# A nanobody against a plasmid stabilization protein, residue by residue

The target is a plasmid stabilization system protein from the bacterial order Hyphomicrobiales. The site is mostly helical, with a small contribution from strands, and mixes many acidic side chains with a group of nonpolar ones. All structures and outcomes here come from computation, not from experiment.

Target sequence: MKYTVLFSDDAEEDVAELLEYLVPAAGEKVAKRYVDRLIDYCYSFETFPERGVFSNKRPGLRLVGYRRKATIAFQVKGDVVVIARIFHRGRNIDFGDASSDLD

Starting nanobody: EVQLVESGGGLVQPGGSLRLSCAASGFILELYVMSWVRQAPGKGLEWIGRISYVGRTKYNPSLESLVTISRDNSKNTLYLQMNSLRAEDTATYYCARGKNSGKGPNLGDLEYWGQGTTVTVSS

Predicted structure:
Amino acid sequence: MKYTVLFSDDAEEDVAELLEYLVPAAGEKVAKRYVDRLIDYCYSFETFPERGVFSNKRPGLRLVGYRRKATIAFQVKGDVVVIARIFHRGRNIDFGDASSDLD
Amino acid sequence: EVQLVESGGGLVQPGGSLRLSCAASGFILELYVMSWVRQAPGKGLEWIGRISYVGRTKYNPSLESLVTISRDNSKNTLYLQMNSLRAEDTATYYCARGKNSGKGPNLGDLEYWGQGTTVTVSS
């Protein structure tokens, strides 16, 4: 079964805020590569979306890690996967660690 | 240096269609929220819509049925397709680069602007 993956408005804003941090920290090319891969990972939920762990805060909300730097919060509703939030370590990213991890 | 250059304007008859282009240089276009804005002669600025990093578009509700924003990331170029043009659509059309976190029609979030291309809708 192949699921439709959709980004919520909040998840879209989370990506925008991540880019506002990454571009000055690592440059456009590195930031683009990292965020492209993160987005591709979210779209991979179109198959086998029942991954990660359940959050106890909302029924059906799942949490999965991405490269130890981000947590993707999502729900599976019928044949749709809704990316609800993307929590990045964000403002606590060490530039050296961030550059290594972003490649 | 950040540059935005609009093109594709000109004279078009009422009911016609036109596609405007915005060539970007000095930055990777898809990393930013990009907007189209217009200014009719003697009027204020009117936000048309924007496209985000993930490719989601949002439009001024009064224009939503008449316009489509798209981009070609390989050409670093933003487009505005306009259909069913009316005399009141006569304006100078600008593309503008916003902050990554811009949410809608707030023109104060637009940091870099092109010089504009003029569209005249007349018989």
């Amino acid at each position: 079964m192949k699921y439709t993956v959709l980004f919520s408005d909040d998840a879209e804003e989370d990506v925008a805020e991540l880019l506002e941090y990454l571009v000055p920290a690592a440059g456009e090319k590195v930031a683009k590569r990292y965020v492209d891969r993160l987005i591709d990972y979210c779209y991979s939920f179109e198959t086998f979306p029942e991954r990660g762990v359940f959050s106890n805060k909302r029924p059906g909300l799942r949490l999965v890690g991405y490269r130890r730097k981000a947590t993707i919060a999502f729900q599976v509703k019928g044949d749709v996967v809704v990316i609800a939030r993307i929590f990045h370590r964000g403002r606590n990213i060490d530039f050296g660690d961030a550059s290594s991890d972003l490649d | 240096e950040v540059q935005l250059v609009e093109s594709g304007g000109g004279l078009v008859q009422p009911g016609g269609s036109l596609r405007l282009s915005c060539a970007a240089s000095g930055f990777i276009l898809e990393l930013y929220v990009m907007s189209w804005v217009r200014q009719a002669p003697g009027k204020g600025l009117e936000w048309i819509g924007r496209i985000s990093y993930v490719g989601r578009t949002k439009y001024n509700p009064s224009l939503e049925s008449l316009v489509t924003i798209s981009r070609d990331n390989s050409k670093n170029t933003l487009y505005l397709q306009m259909n069913s043009l009316r005399a009141e659509d006569t304006a100078t059309y600008y593309c503008a680069r916003g902050k990554n976190s811009g949410k809608g029609p707030n023109l104060g979030d637009l940091e870099y602007w092109g010089q504009g291309t003029t569209v005249t809708v007349s018989s």

Residues are numbered sequentially along each chain, not by an antibody scheme. Each mutant makes one substitution in the parent, the best design so far, and is compared with it.

## CDR2 beside the target's Phe7

V54F, in CDR2, is predicted to be beneficial. The binder's valine rests only against the target's Glu12, whereas phenylalanine also reaches Phe7, Val15 and Ile39. Covering this nonpolar patch probably outweighs the accompanying losses, which include the bonds from the binder's Arg50 and Ser52 to Glu12. This mutant becomes the parent.

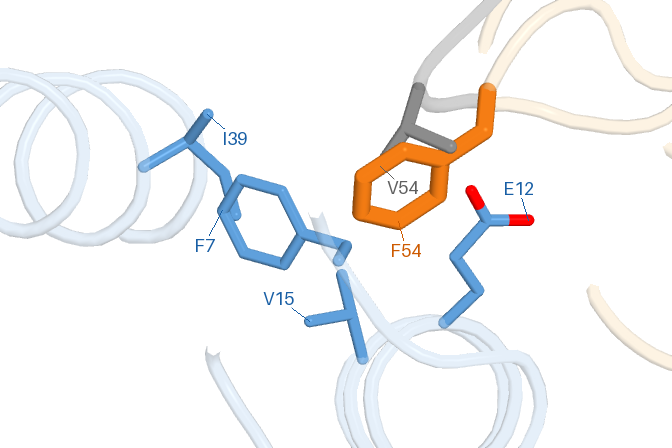
V54F near target Phe7, Glu12, Val15 and Ile39, with the old side chain in gray, the new one in orange and the target's residues in blue. Here and below, any dashes link polar atoms that lie close in one sampled model; the text follows the consensus of the predictions, so the two can differ.

## CDR1 and CDR3 around the target's Glu20 and Glu28

Y32F, in CDR1, underperforms in silico. Both rings lie against the target's Glu28, but only tyrosine has a hydroxyl to hydrogen-bond with it. Losing that bond is the likely cost, and Tyr32 stays.

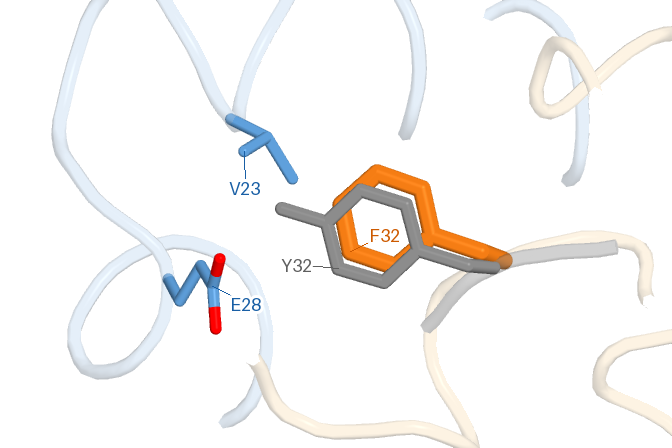
Y32F beside target Val23 and Glu28.

With N100S, in CDR3, predicted binding is essentially unchanged. Serine touches the target's Leu19 and Glu20 just as asparagine does, so the shorter side chain seems sufficient here. The parent keeps Asn100.

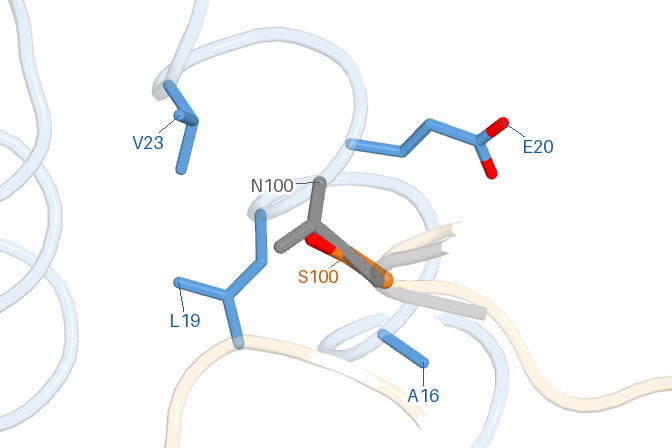
N100S with target Ala16, Leu19, Glu20 and Val23.

R97M, at the base of CDR3, is disfavored by the calculation. Neither arginine nor methionine is in consistent contact with the target, so the contacts do not explain the result. Arg97 is retained.

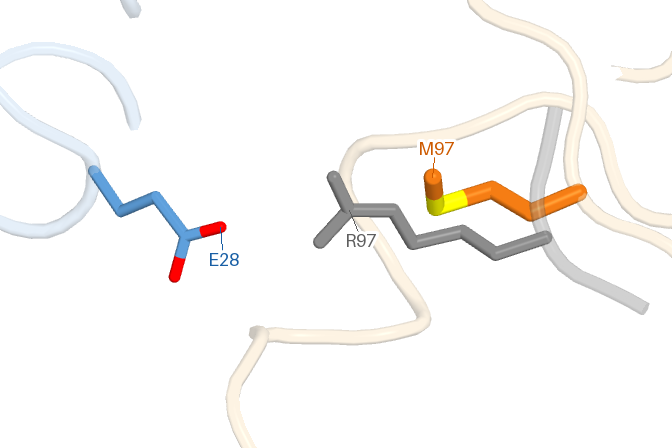
R97M, shown with target Glu28.

## Nonpolar side chains in CDR2 and CDR1

F54E is predicted to be strongly deleterious. The parent's ring sits against the target's Phe7, Glu12, Val15 and Ile39, while the mutant cannot be placed reliably on the target. A carboxylate is presumably a poor match for a nonpolar patch with an acid at its edge, and Phe54 stays.

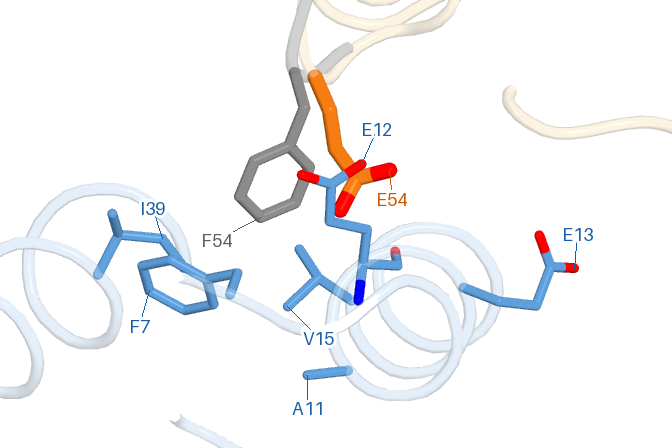
F54E laid onto the parent's pose, near target Phe7, Glu12, Val15 and Ile39.

Predicted binding is sharply reduced by L31Y, in CDR1. The binder's leucine nestles against the target's Glu28 and Lys32, but no dependable arrangement of the complex emerges with tyrosine. The larger, more rigid side chain may not fit the space. Leu31 is kept.

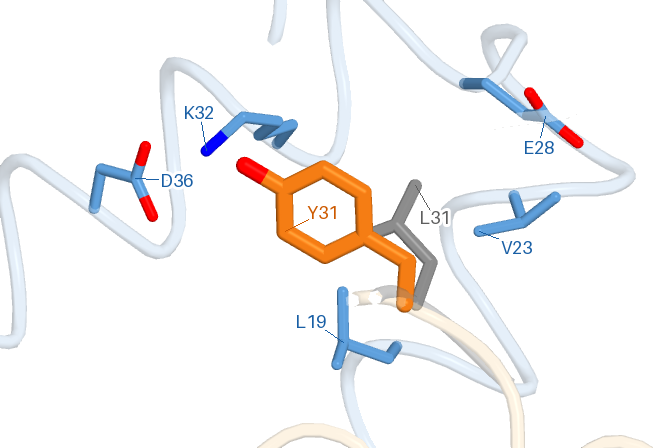
L31Y superimposed on the parent's pose, with target Leu19, Val23, Glu28, Lys32 and Asp36.

## CDR3 and the acidic helix face

G102R outperforms the parent in silico. Glycine has no lasting contact with the target, whereas arginine forms salt bridges with its Asp10, Asp14 and Glu17 and lies along Glu13. That glutamate also gains salt bridges from the binder's Arg50 and Lys58 and a hydrogen bond from Asn100, which stops packing against the target's Glu20.

A long, positive side chain suits this acidic cluster, apparently enough to offset the nearby like charge of the target's Arg85. The parent now carries V54F and G102R.

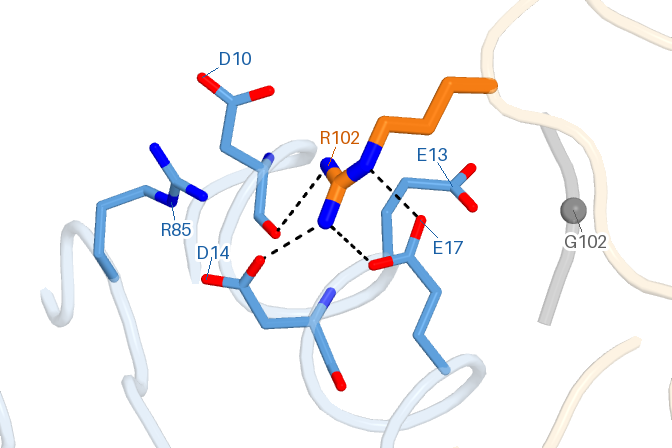
G102R among target Asp10, Glu13, Asp14, Glu17 and Arg85, with the old binder laid onto the new pose.

## CDR2 and CDR1 across the helices

F54V, which restores the starting residue, is computed to be unfavorable. Valine keeps the contact with the target's Glu12 but falls short of Phe7, Val15 and Ile39. Polar contacts appear elsewhere, from the binder's Ser52, Tyr53 and Lys58 to the target's Glu12, Asp36 backbone and Asp9, respectively. They do not seem to make up for the ring, and the parent keeps Phe54.

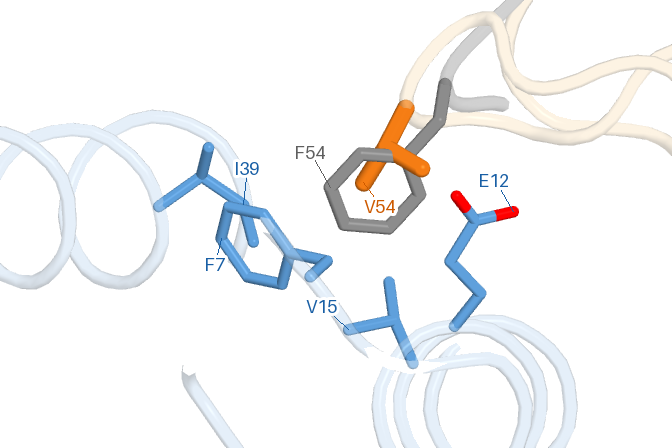
F54V facing target Phe7, Glu12, Val15 and Ile39.

L31Q underperforms by a wide margin in silico and is dropped. Where leucine leans on the target's Glu28 and Lys32, glutamine yields no trustworthy model of the complex. The two side chains are similar in size, which suggests that nonpolar character matters here. Even charged residues such as glutamate and lysine have hydrocarbon stems for a leucine to cover.

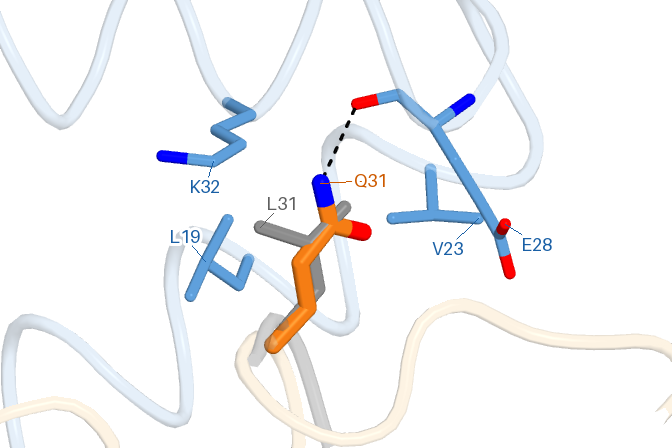
L31Q near target Leu19, Val23, Glu28 and Lys32.

R56S, in CDR2, is predicted to be neutral. Arginine hydrogen-bonds to the backbone of the target's Phe7 and lies against Glu12, forming a salt bridge with it. Serine offers only a hydrogen bond to Glu12, and the binder's Lys58 loses its bridge to the target's Glu13. The arginine's contacts thus look replaceable, but with no gain the parent stays as it is.

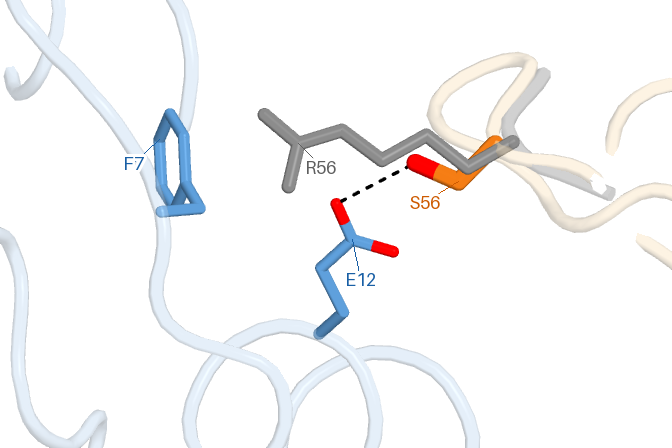
R56S beside target Phe7 and Glu12.

The calculation disfavors F54T. Threonine touches the target's Glu12 and hydrogen-bonds to it, and the binder's Ser52 gains a bond to the same residue. However, the contacts with the target's Phe7, Val15 and Ile39 vanish, and the binder's Ile28 comes away from the target's Lys32. As with valine, a short side chain appears unable to cover the patch, so Phe54 remains.

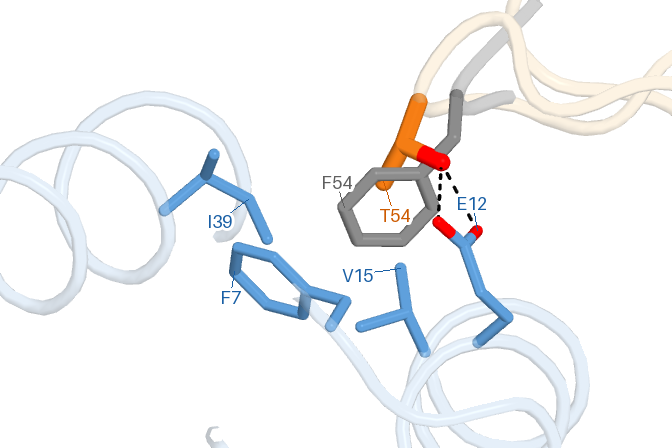
F54T with target Phe7, Glu12, Val15 and Ile39.

L31E is computed to be highly unfavorable. It puts a negative charge where leucine meets the target's Glu28 and Lys32, and the mutant's position on the target is left uncertain. Repulsion from Glu28 may contribute, but uncharged tyrosine and glutamine also fare badly. The simpler inference is that this position needs a moderately sized nonpolar side chain, and Leu31 stays.

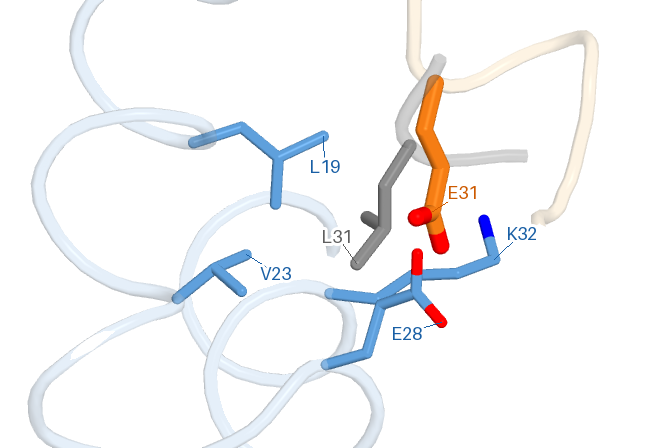
L31E alongside target Leu19, Val23, Glu28 and Lys32.

With Y53L, in CDR2, predicted binding is greatly reduced. Tyrosine spans the target's Val15, Leu19, Val35 and Ile39 and hydrogen-bonds to Asp36, while leucine touches only Ala16. The binder's Leu31 picks up the target's Leu19, but Tyr32 loses its packing against the target's Glu28, and Arg50 and Lys58 lose their bridges to its Glu13. Being hydrophobic is apparently not enough without tyrosine's reach or hydroxyl, and Tyr53 is retained.

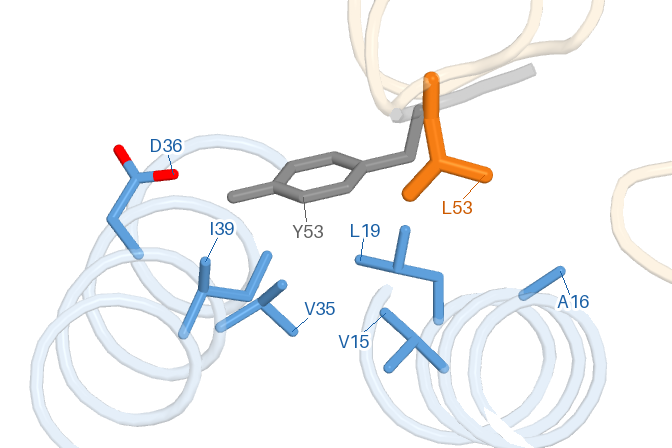
Y53L among target Val15, Ala16, Leu19, Val35, Asp36 and Ile39.

## Polar side chains in CDR2 and CDR3

R56D is strongly disfavored by the calculation. Aspartate still touches the target's Glu12, but like charges now meet where there was a salt bridge. The binder's Arg50 and Lys58 also lose their bridges to the target's Glu13, and Asn100 its contact with the target's Ala16. Since serine is tolerated here, repulsion is a likelier cause than the absence of arginine. The parent keeps Arg56.

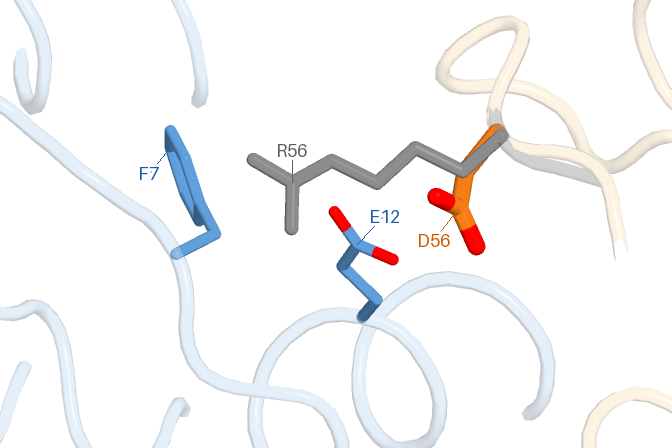
R56D next to target Phe7 and Glu12.

R50Y, also in CDR2, is predicted to be deleterious. Arginine forms a salt bridge with the target's Glu13, whereas tyrosine finds no stable partner on the target. The binder's Lys58 and Asn100 lose their bonds to Glu13 too, suggesting that Arg50 supports a small polar network. It stays in place.

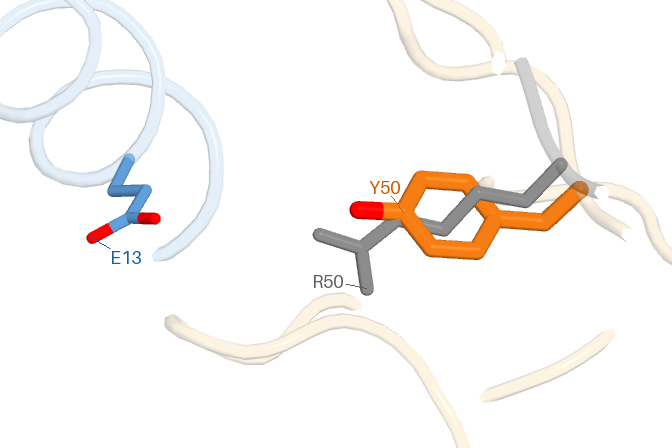
R50Y with target Glu13.

S101D, in CDR3, leaves predicted binding about the same. Neither serine nor aspartate engages the target persistently, which may be why an extra negative charge is tolerated here. The substitution is not carried forward.

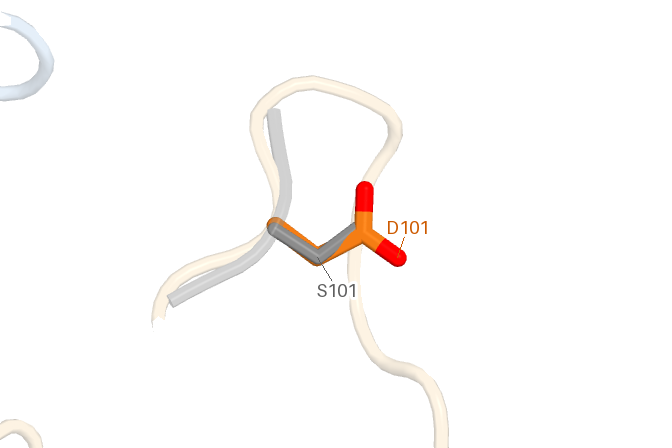
S101D, with no target residue close enough to be drawn.

S52N, in CDR2, is favored by the calculation. In the parent, serine has no regular contact with the target, while asparagine hydrogen-bonds to its Glu12. The binder's Lys58 also switches its salt bridge from the target's Glu13 to Asp9. The longer amide side chain plausibly reaches Glu12 more easily, and the substitution is kept.

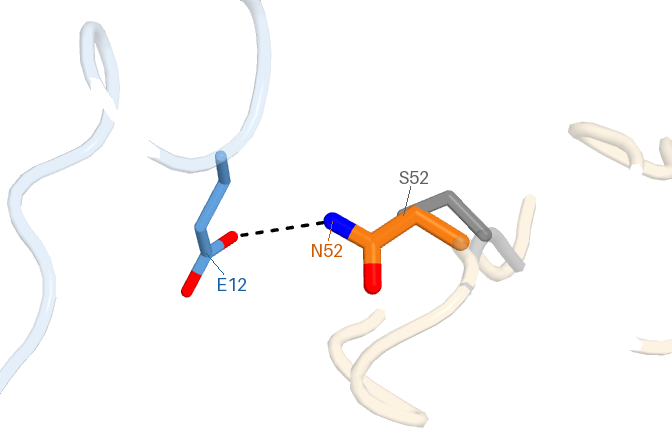
S52N beside target Glu12.

## The whole interface

The best design overall combines V54F, G102R and S52N. It far outperforms the starting nanobody in silico, and its interface is predicted with confidence.

Final sequence: EVQLVESGGGLVQPGGSLRLSCAASGFILELYVMSWVRQAPGKGLEWIGRINYFGRTKYNPSLESLVTISRDNSKNTLYLQMNSLRAEDTATYYCARGKNSRKGPNLGDLEYWGQGTTVTVSS

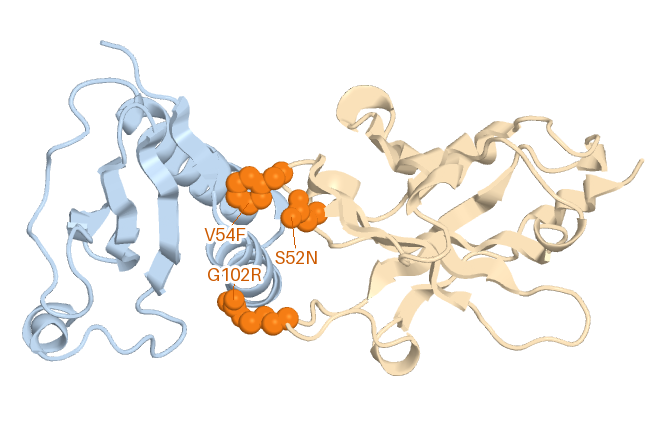
The final complex, with the target in pale blue, the binder in pale orange and the side chains changed by S52N, V54F and G102R as orange spheres.

The predictions favor a binder that covers the target's nonpolar surface with aromatic rings from CDR2. Phe54 reaches the target's Phe7, Val15 and Ile39, and Tyr53 extends the cover to its Leu19 and Val35 while bonding to Asp36. In CDR1, they favor a nonpolar Leu31 against the target's Glu28 and Lys32, and a hydroxyl-bearing Tyr32 to bond with that glutamate.

Around this core, the predictions favor positive charges and hydrogen-bond donors facing the target's acids: Arg102 for Asp10, Asp14 and Glu17, Arg50 for Glu13, and Asn52 for Glu12. The binder tolerates serine at 56 or 100 and aspartate at 101, while arginine is preferred to methionine at 97 for reasons the contacts do not show. The changes to avoid, by these calculations, are acids at 54 or 56, polar or bulky residues at 31, and smaller side chains in place of the rings at 53 and 54.